# Fitting a nanobody to ribosomal protein bS6

This site on the bacterial small ribosomal subunit protein bS6 poses a problem of mixed chemistry. Its strands present aromatic and aliphatic side chains among acidic, basic and polar ones, and an arginine-rich helix and several loops border them. A binder has to cover the nonpolar patches without leaving buried polar groups unpaired.

Target sequence: MSTRRLYETTYIINAALEDAEIEESIARISEYIVQHGGTIQELNRWGRRRMAYPIKKKYNGYYVHCIFEAPPSSIPVIDRYLILDDSVLRHLTLQLSERLIEYRTQRMAAPTEQPAEVSAEKAPAEQATQE

Starting nanobody: QVKLEESGGGSVQTGGSLRLTCAASGRFSYIISMGWFRQAPGKEREFVSGIDYISGETGYADSVKGRFTISRDNAKNTVDLQMNSLKPEDTAIYYCAAQPVVYRSGRYGLDEYWGQGTQVTVSS

The two are predicted to dock like this:
């Protein structure tokens, strides 16, 4: 059997869809990942956000982030599905490198440096050296 | 956690050029967008240019189209803003902004960070 590796995919759903439709898209994509050899470890709904920059008016997407374990052979199939899914505006799938896995492990072991408070995720005057 | 540092600001005459660079460092998995905003004295901060790393698309404010060009270097986590044909109206503090993916409290999140700003002054 192929070695299984950790992958992450970030996909952006059309924010003009109703919340119920967005949830249906997430469920459909998650099921497809599982059907094609994936085991989902983390599914984060980052929500409606402005995309990288305003285009003319408002251009928002609904951002979803999924961490899953799968054989490498599953990735082209899952990526093709995301390309073809009409609800998905864009996606990016990356394999987690050993360096990124180590980064993840270190953050799990450390006390939160939740800048929240301290310096908090308040953007200080938008100048910030936000920590 | 994440730090953005701008460089390349300064003073030039009308019609001149400057190149700004923003470098991201610190604890993050990767960046999904970076861009530039600016704030002139007494005015609100406004969008200048940005790159969406998921799609590769770039955007520009109407006031800078054709004069400014944004580009990125993924290996270095930097973004550059080449500013040509500068006008006195471009005088402002220029801020870099980024949306890094950060792992904290057992989950991946998407945050927004800002640099401290670099002054650009365009004299008549």
């Amino acid at each position: 059997m192929s070695t299984r590796r950790l992958y992450e995919t970030t996909y952006i759903i059309n924010a003009a869809l109703e919340d119920a439709e967005i949830e249906e898209s997430i469920a459909r994509i998650s099921e497809y990942i599982v059907q094609h050899g994936g085991t989902i470890q983390e599914l984060n709904r980052w929500g409606r956000r402005r995309m990288a920059y305003p285009i003319k008016k408002k251009y928002n997407g609904y951002y979803v982030h999924c961490i899953f374990e799968a054989p490498p052979s599953s990735i082209p199939v899952i990526d093709r599905y995301l390309i073809l899914d009409d609800s998905v505006l864009r996606h990016l799938t990356l394999q987690l490198s050993e360096r990124l896995i180590e980064y993840r492990t270190q953050r799990m072991a450390a006390p939160t440096e939740q800048p929240a408070e301290v310096s908090a995720e308040k953007a200080p005057a938008e100048q910030a050296t936000q920590e | 956690q994440v730090k953005l540092e701008e460089s390349g600001g300064g003073s030039v005459q009308t019609g001149g050029s400057l190149r700004l660079t923003c470098a991201a460092s610190g604890r993050f998995s990767y960046i999904i967008s970076m861009g530039w905003f600016r704030q002139a004295p007494g005015k609100e901060r406004e969008f200048v240019s940005g790159i969406d790393y998921i799609s590769g698309e770039t955007g520009y404010a109407d006031s800078v189209k054709g004069r400014f060009t944004i580009s990125r270097d993924n290996a270095k986590n930097t973004v550059d803003l080449q500013m040509n044909s500068l006008k006195p109206e471009d005088t402002a503090i220029y801020y870099c902004a980024a949306q890094p993916v950060v792992y904290r409290s057992g989950r991946y999140g998407l945050d927004e960070y800002w640099g401290q700003g670099t002054q650009v002054t365009v004299s008549s």

All structures and outcomes here come from computation, and none from experiment. Residues are numbered sequentially along each chain, without an antibody numbering scheme. Each variant is built on and compared with the current lead, initially the starting nanobody.

## G50A + G109K

G50A + G109K leaves computed binding about the same, and neither substitution is kept. In CDR2, Ala50 loses glycine's faint contact with target Tyr53, while Lys109 in CDR3 only grazes target Trp46, as glycine does. Neither new side chain finds a real partner.

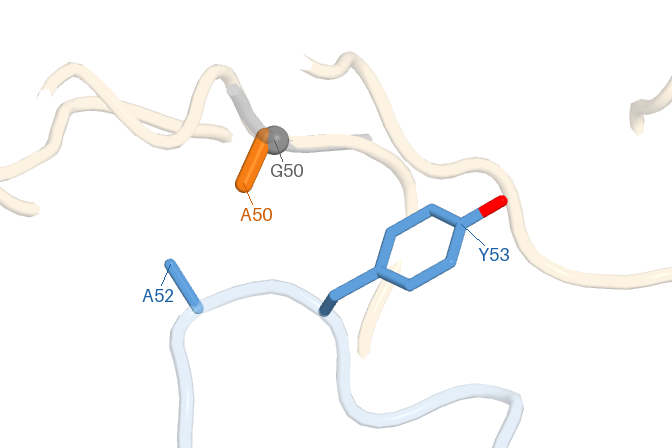
G50A near target Ala52 and Tyr53, with the old side chain gray, the new one orange and target residues blue. Dashes in these pictures mark polar contacts in a single prediction; the discussion ignores those that don't recur across predictions.

## Y30F + E57D

With Y30F + E57D, computed binding goes up, and this variant becomes the current lead. In CDR1, Phe30 gives up tyrosine's hydrogen bonds to target Glu8 and Thr10, stays against Glu8 and Leu94, and adds Leu92. In CDR2, the shorter Asp57 leaves target Tyr53 but keeps the salt bridge to Arg90 and forms another with Lys56. Either the nonpolar contact or the added charge pair could help, and the binder also shifts.

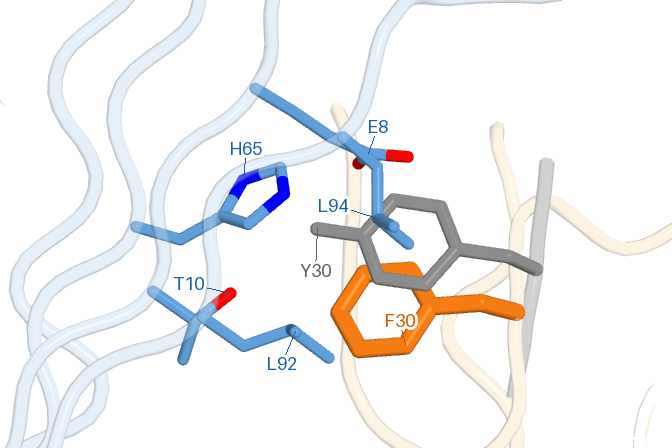
Y30F among target Glu8, Thr10, Leu92 and Leu94.

## S29V + G50D

S29V + G50D is a far poorer predicted binder and is dropped. Ser29 in CDR1 hydrogen-bonds to target Glu8, which a valine side chain cannot do, and Asp50 adds charge where glycine skims target Tyr53. The variant cannot be placed reliably, so both explanations are conjecture.

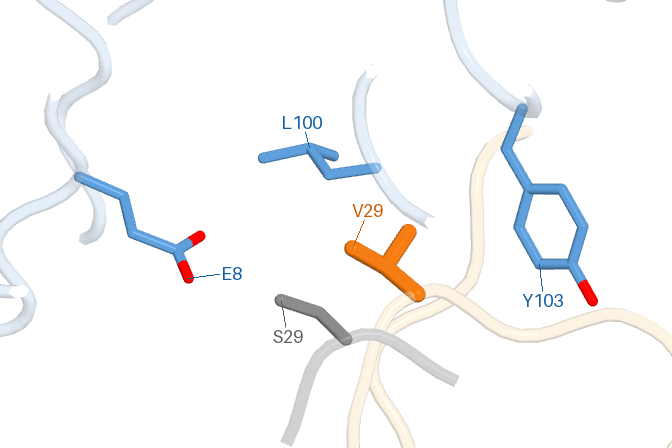
S29V with target Glu8, Leu100 and Tyr103.

## D52G + L110E

D52G + L110E is expected to hurt badly. In the current lead, Asp52 of CDR2 lies against target Tyr53 with a backbone hydrogen bond, and Leu110 of CDR3 covers target Trp46 and Arg49. Removing one side chain and charging the other may disrupt both patches, but no dependable complex emerges to confirm this.

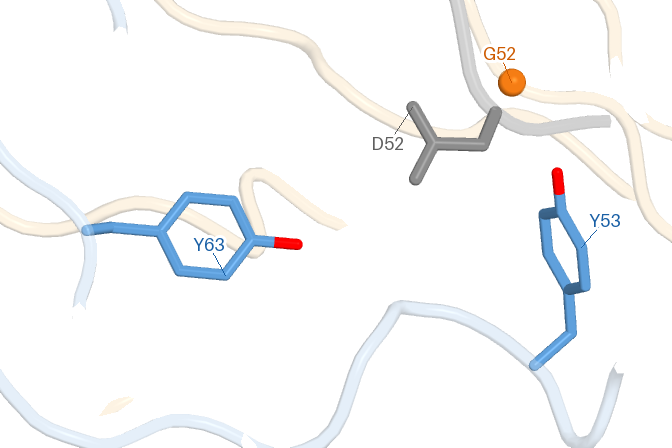
D52G laid onto the earlier design's pose, with target Tyr53 and Tyr63.

## F30R

F30R gives a better predicted binder and is carried forward. Arg30 lets go of target Leu92, retains Leu94, and forms a salt bridge with Glu8 and a hydrogen bond with Thr10. Arginine plausibly suits this strand surface because its stem can cover leucine while its tip pairs with the acid. The binder shifts, and its Ser29 loses the hydrogen bond to target Glu8.

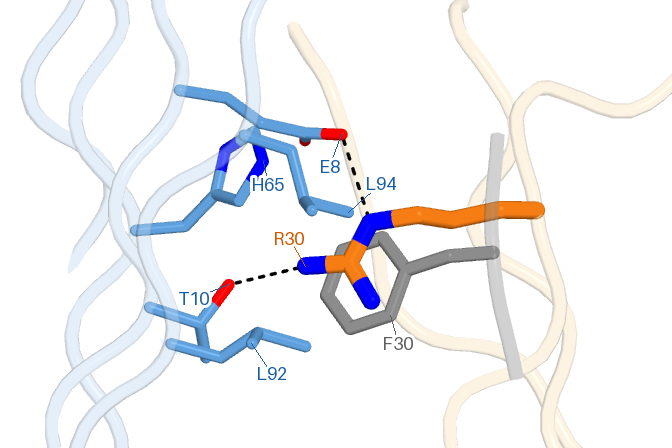
F30R beside target Glu8, Thr10, Leu92 and Leu94.

## D52A

Computed binding falls steeply with D52A, so aspartate stays. Binder Asp52 now only brushes target Met51, and alanine is just as loosely in touch with target Ala52, so local contacts explain little. The cost may be indirect: the binder moves, its Ser55 leaves target Arg90, and its Tyr103 loses contact with target Glu42 and a backbone hydrogen bond to target Tyr103.

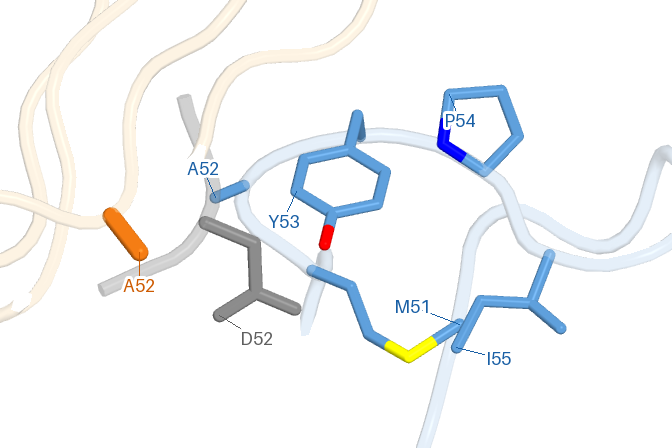
D52A alongside the target loop from Met51 to Ile55.

## A97R

A97R makes little difference to predicted binding and is not adopted. At the base of CDR3, alanine's contact with target Tyr53 gives way to an arginine hydrogen bond with the backbone of target Arg50. Binder Asp52 takes up contact with Tyr53 in the shifted complex, so gains and losses may balance.

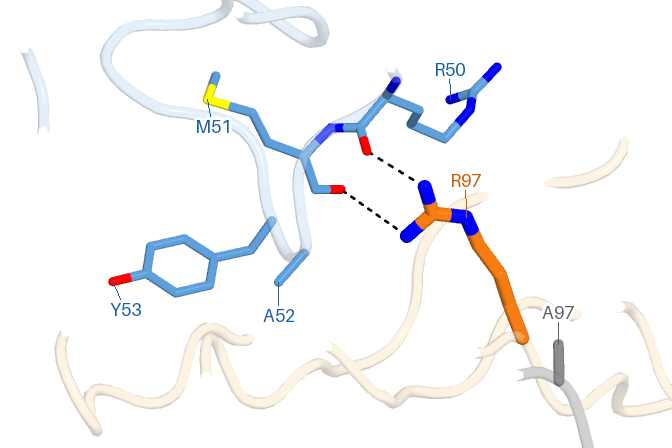
A97R with target Arg50, Met51, Ala52 and Tyr53.

## G109L + E112V

By the model, G109L + E112V is much less likely to bind. Leu109 gets no more from target Trp46 than glycine does. Also in CDR3, Glu112 rests against target Tyr53 and hydrogen-bonds to it, whereas valine merely grazes target Ala125. Losing that polar contact is a plausible cause, though leucine could also strain the loop.

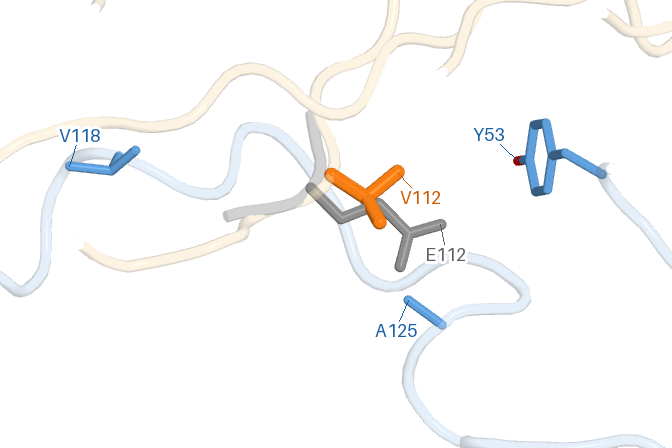
E112V with target Tyr53, Val118 and Ala125.

## G59H + Y113D

Computed binding holds level with G59H + Y113D, and the current lead stands. His59 in CDR2 reaches target Tyr53 where glycine has no partner, while Asp113 in CDR3 forfeits tyrosine's contact with target Glu117. The effects may cancel, or both may be small.

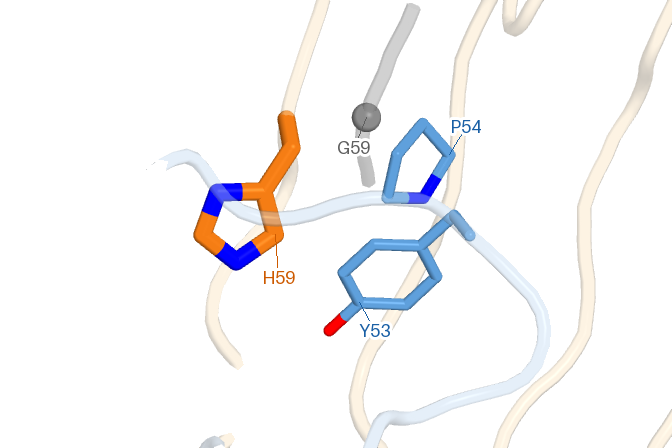
G59H beside target Tyr53 and Pro54.

## S33V

S33V makes a poorer predicted binder and is set aside. Ser33 in CDR1 hardly meets target Tyr53, while valine settles against target Met51 and the binder shifts. The added contact brings no net benefit, perhaps because a branched side chain disturbs the fit against this target loop.

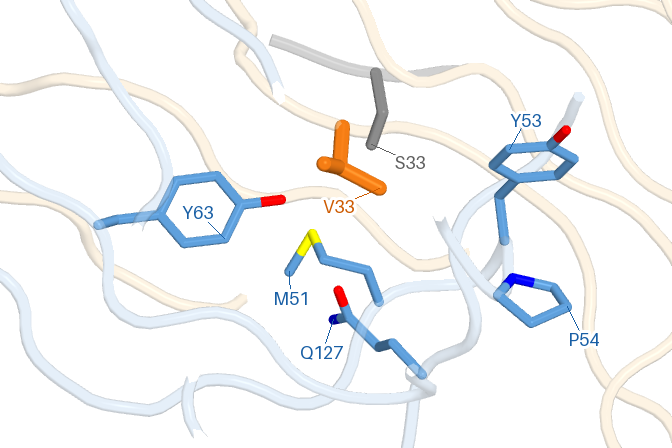
S33V among target Met51, Tyr53, Pro54 and Tyr63.

## G50S + Y108V

G50S + Y108V sends computed binding sharply down. Binder Gly50 has no lasting contact, but Tyr108 in CDR3 nestles among target Glu42, His65, Ile67 and Arg104, with backbone hydrogen bonds to Glu42 and Trp46. Valine probably cannot fill that space, although the variant has no trustworthy placement and Ser50 may contribute.

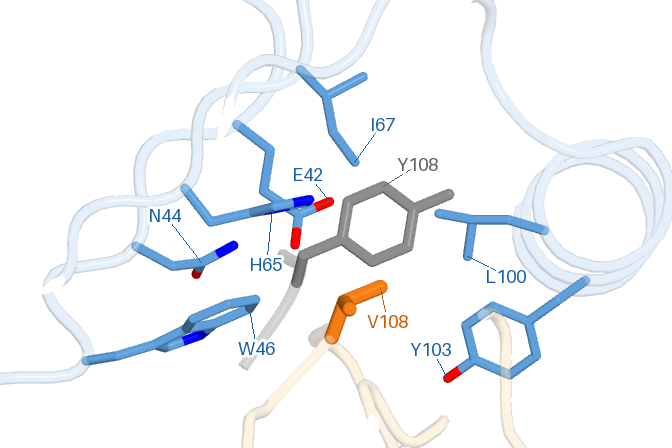
Y108V with target Glu42, Trp46, His65 and Ile67.

## S33G + S105G

S33G + S105G is more likely to bind, by the model, and becomes the current lead. Gly33 drops serine's marginal contact with target Tyr53, and Gly105 in CDR3 just reaches target Thr112 where serine has no partner. These contacts do not explain the gain. The binder repositions, so smaller, more flexible residues may let its loops settle better, but neither substitution is tested alone.

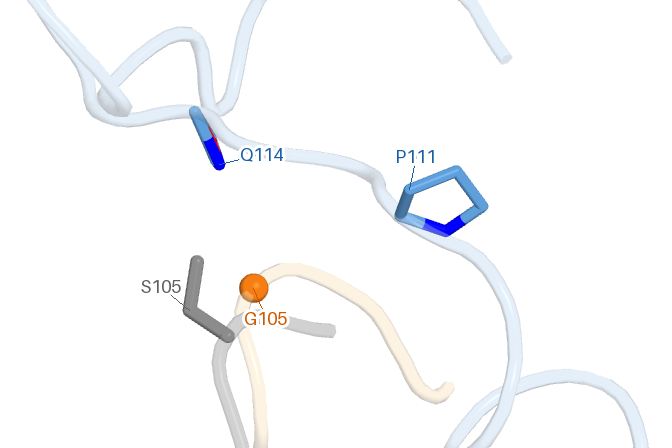
S105G near target Pro111 and Gln114.

## M34L + R104L

Predicted binding is far weaker with M34L + R104L. Position 34 in CDR1 engages the target with neither side chain, while position 104 in CDR3 trades a faint contact with target Arg107 for a firmer one with Gln114. The binder moves and its Asp52 loses a hydrogen bond to target Tyr63. Altered loop support could be responsible, but the cause is unclear.

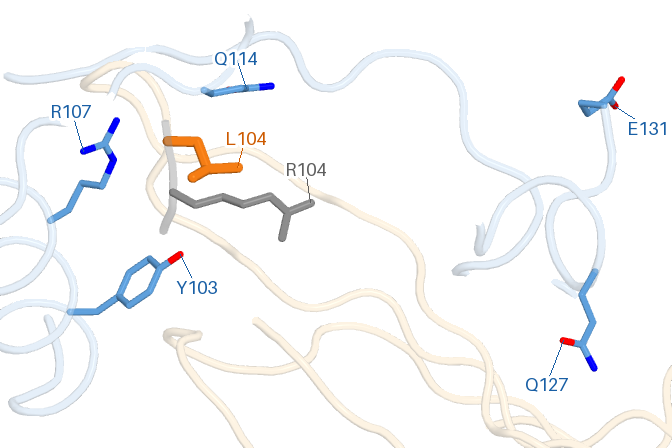
R104L with target Tyr103, Arg107 and Gln114.

## R30Y + Y103L

R30Y + Y103L is expected to hurt greatly. Tyr30 hydrogen-bonds to target Thr10 but lacks arginine's salt bridge to Glu8. In CDR3, binder Tyr103 spans target Tyr103, Arg104, Arg107 and Met108, whereas leucine reaches only the target tyrosine and loses the backbone hydrogen bonds to this helix. Either loss could matter.

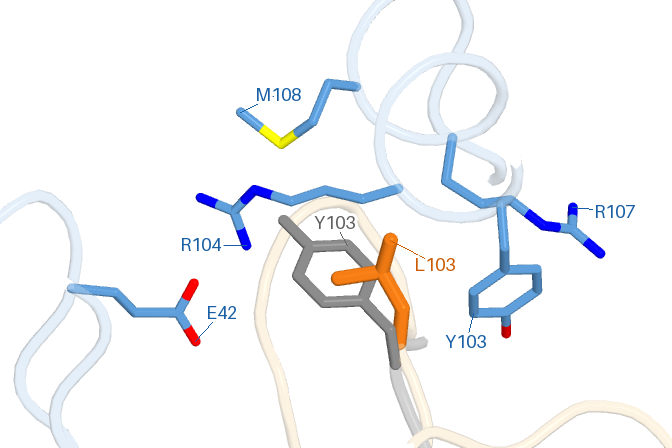
Y103L against target Tyr103, Arg104, Arg107 and Met108.

## R30L

R30L alone makes a much poorer predicted binder, so arginine is retained. Leucine still lies against target Glu8 and Leu94 but cannot form the salt bridge. Neighbouring binder Ser29 leaves target Arg99 and Tyr103 to hydrogen-bond with Glu8. Together with F30R, this suggests that covering the acid is a poor substitute for pairing its charge.

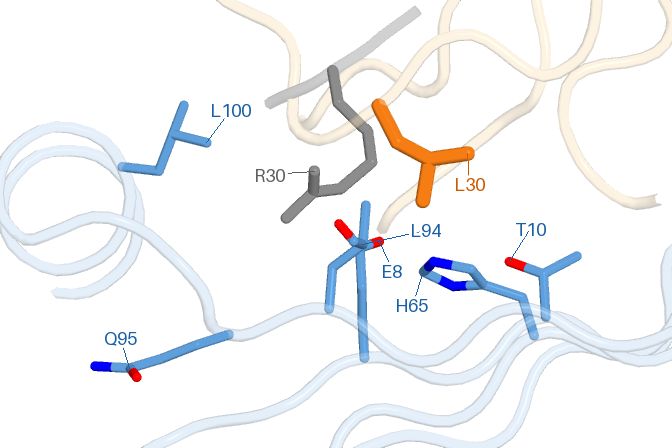
R30L beside target Glu8, Thr10 and Leu94.

## R27I

R27I is roughly neutral for computed binding and is not kept. Arg27 in CDR1 hydrogen-bonds to target Gln106 but sits near the positive charge of target Arg107. Isoleucine removes both interactions and leans on target Tyr103, apparently an even trade.

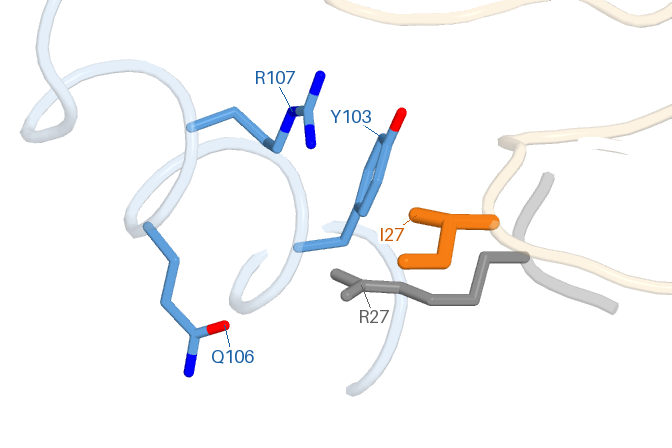
R27I with target Tyr103, Gln106 and Arg107.

## D52S + Y108L

Computed binding goes far down with D52S + Y108L. Ser52 loses aspartate's hydrogen bond to target Tyr63. Leu108 keeps target His65 and Ile67, exchanges Arg104 for Leu100, and adds backbone hydrogen bonds to Asn44 and Trp46. Those additions apparently cannot offset losing the acid, the aromatic ring or both.

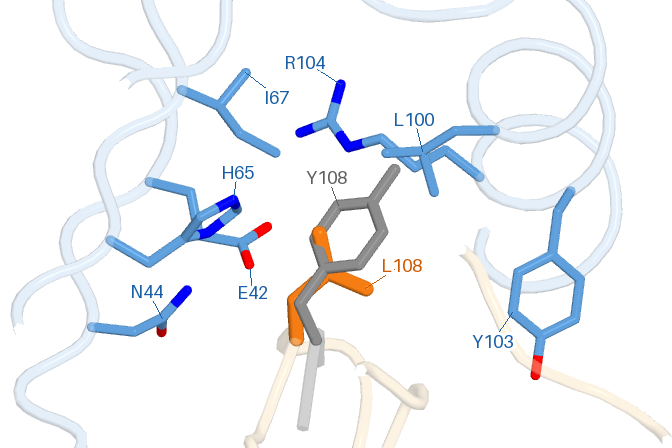
Y108L among target His65, Ile67, Leu100 and Arg104.

## G33E + S55A

The model makes G33E + S55A far less likely to bind. Glu33 meets target Met51 where glycine makes no contact, and Ala55 in CDR2 reduces serine's contact with target Arg90 to a light touch there and at Ile12. In the shifted complex, binder Ile54 also leaves target His91. The result echoes S33V, but the two substitutions cannot be separated.

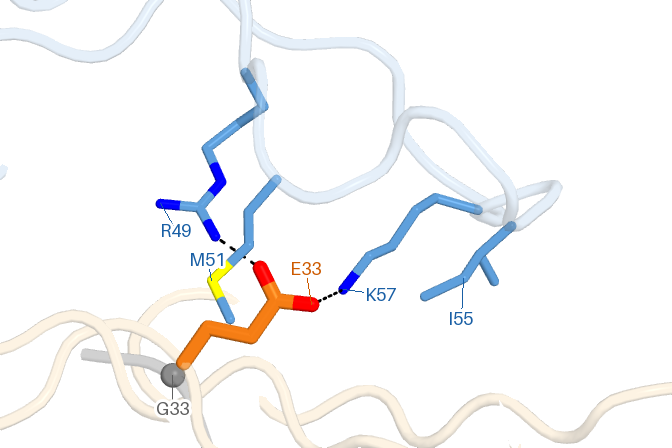
G33E with the old binder laid onto the new pose, showing target Arg49, Met51, Ile55 and Lys57.

## The resulting design: Y30R + S33G + E57D + S105G

The best design is the one reached with S33G + S105G, which also carries E57D and Arg30. It is a far better predicted binder than the starting nanobody, with moderate confidence in the modelled interface.

Final sequence: QVKLEESGGGSVQTGGSLRLTCAASGRFSRIIGMGWFRQAPGKEREFVSGIDYISGDTGYADSVKGRFTISRDNAKNTVDLQMNSLKPEDTAIYYCAAQPVVYRGGRYGLDEYWGQGTQVTVSS

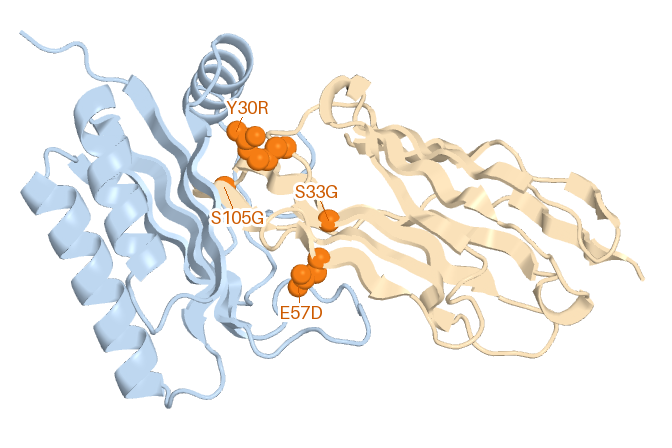
The whole final complex, with the target pale blue, the binder pale orange and side chains that differ from the start as orange spheres.

## What bS6 wants from a binder

The predictions favor arginine at binder position 30, paired with target Glu8, over phenylalanine or leucine. They also favor Asp52, which hydrogen-bonds to target Tyr63 in the final model. Every variant replacing it fares much worse, though only D52A isolates the effect.

In CDR3, the favored design keeps Tyr103 along the target helix, Tyr108 against target His65 and Ile67, and nonpolar Leu110 on target Trp46. Aliphatic replacements for the tyrosines, an acid at 110, and loss of binder Arg104 or Glu112 all accompany large predicted losses, always in paired substitutions. In CDR2, Ser55 meets target Arg90, and the untested Ile54 covers the strand surface around target Ile12.

Binder position 33 appears best kept small, since valine and glutamate both reach target Met51 in poorer variants. Gly33, Gly105 and Asp57 are worth retaining, although none earns credit alone, while position 27 tolerates isoleucine and position 97 arginine. Overall, the predictions favor paired charges, broad aromatic contacts and room for the loops to settle, and give no reason to add bulk simply to touch more of the target.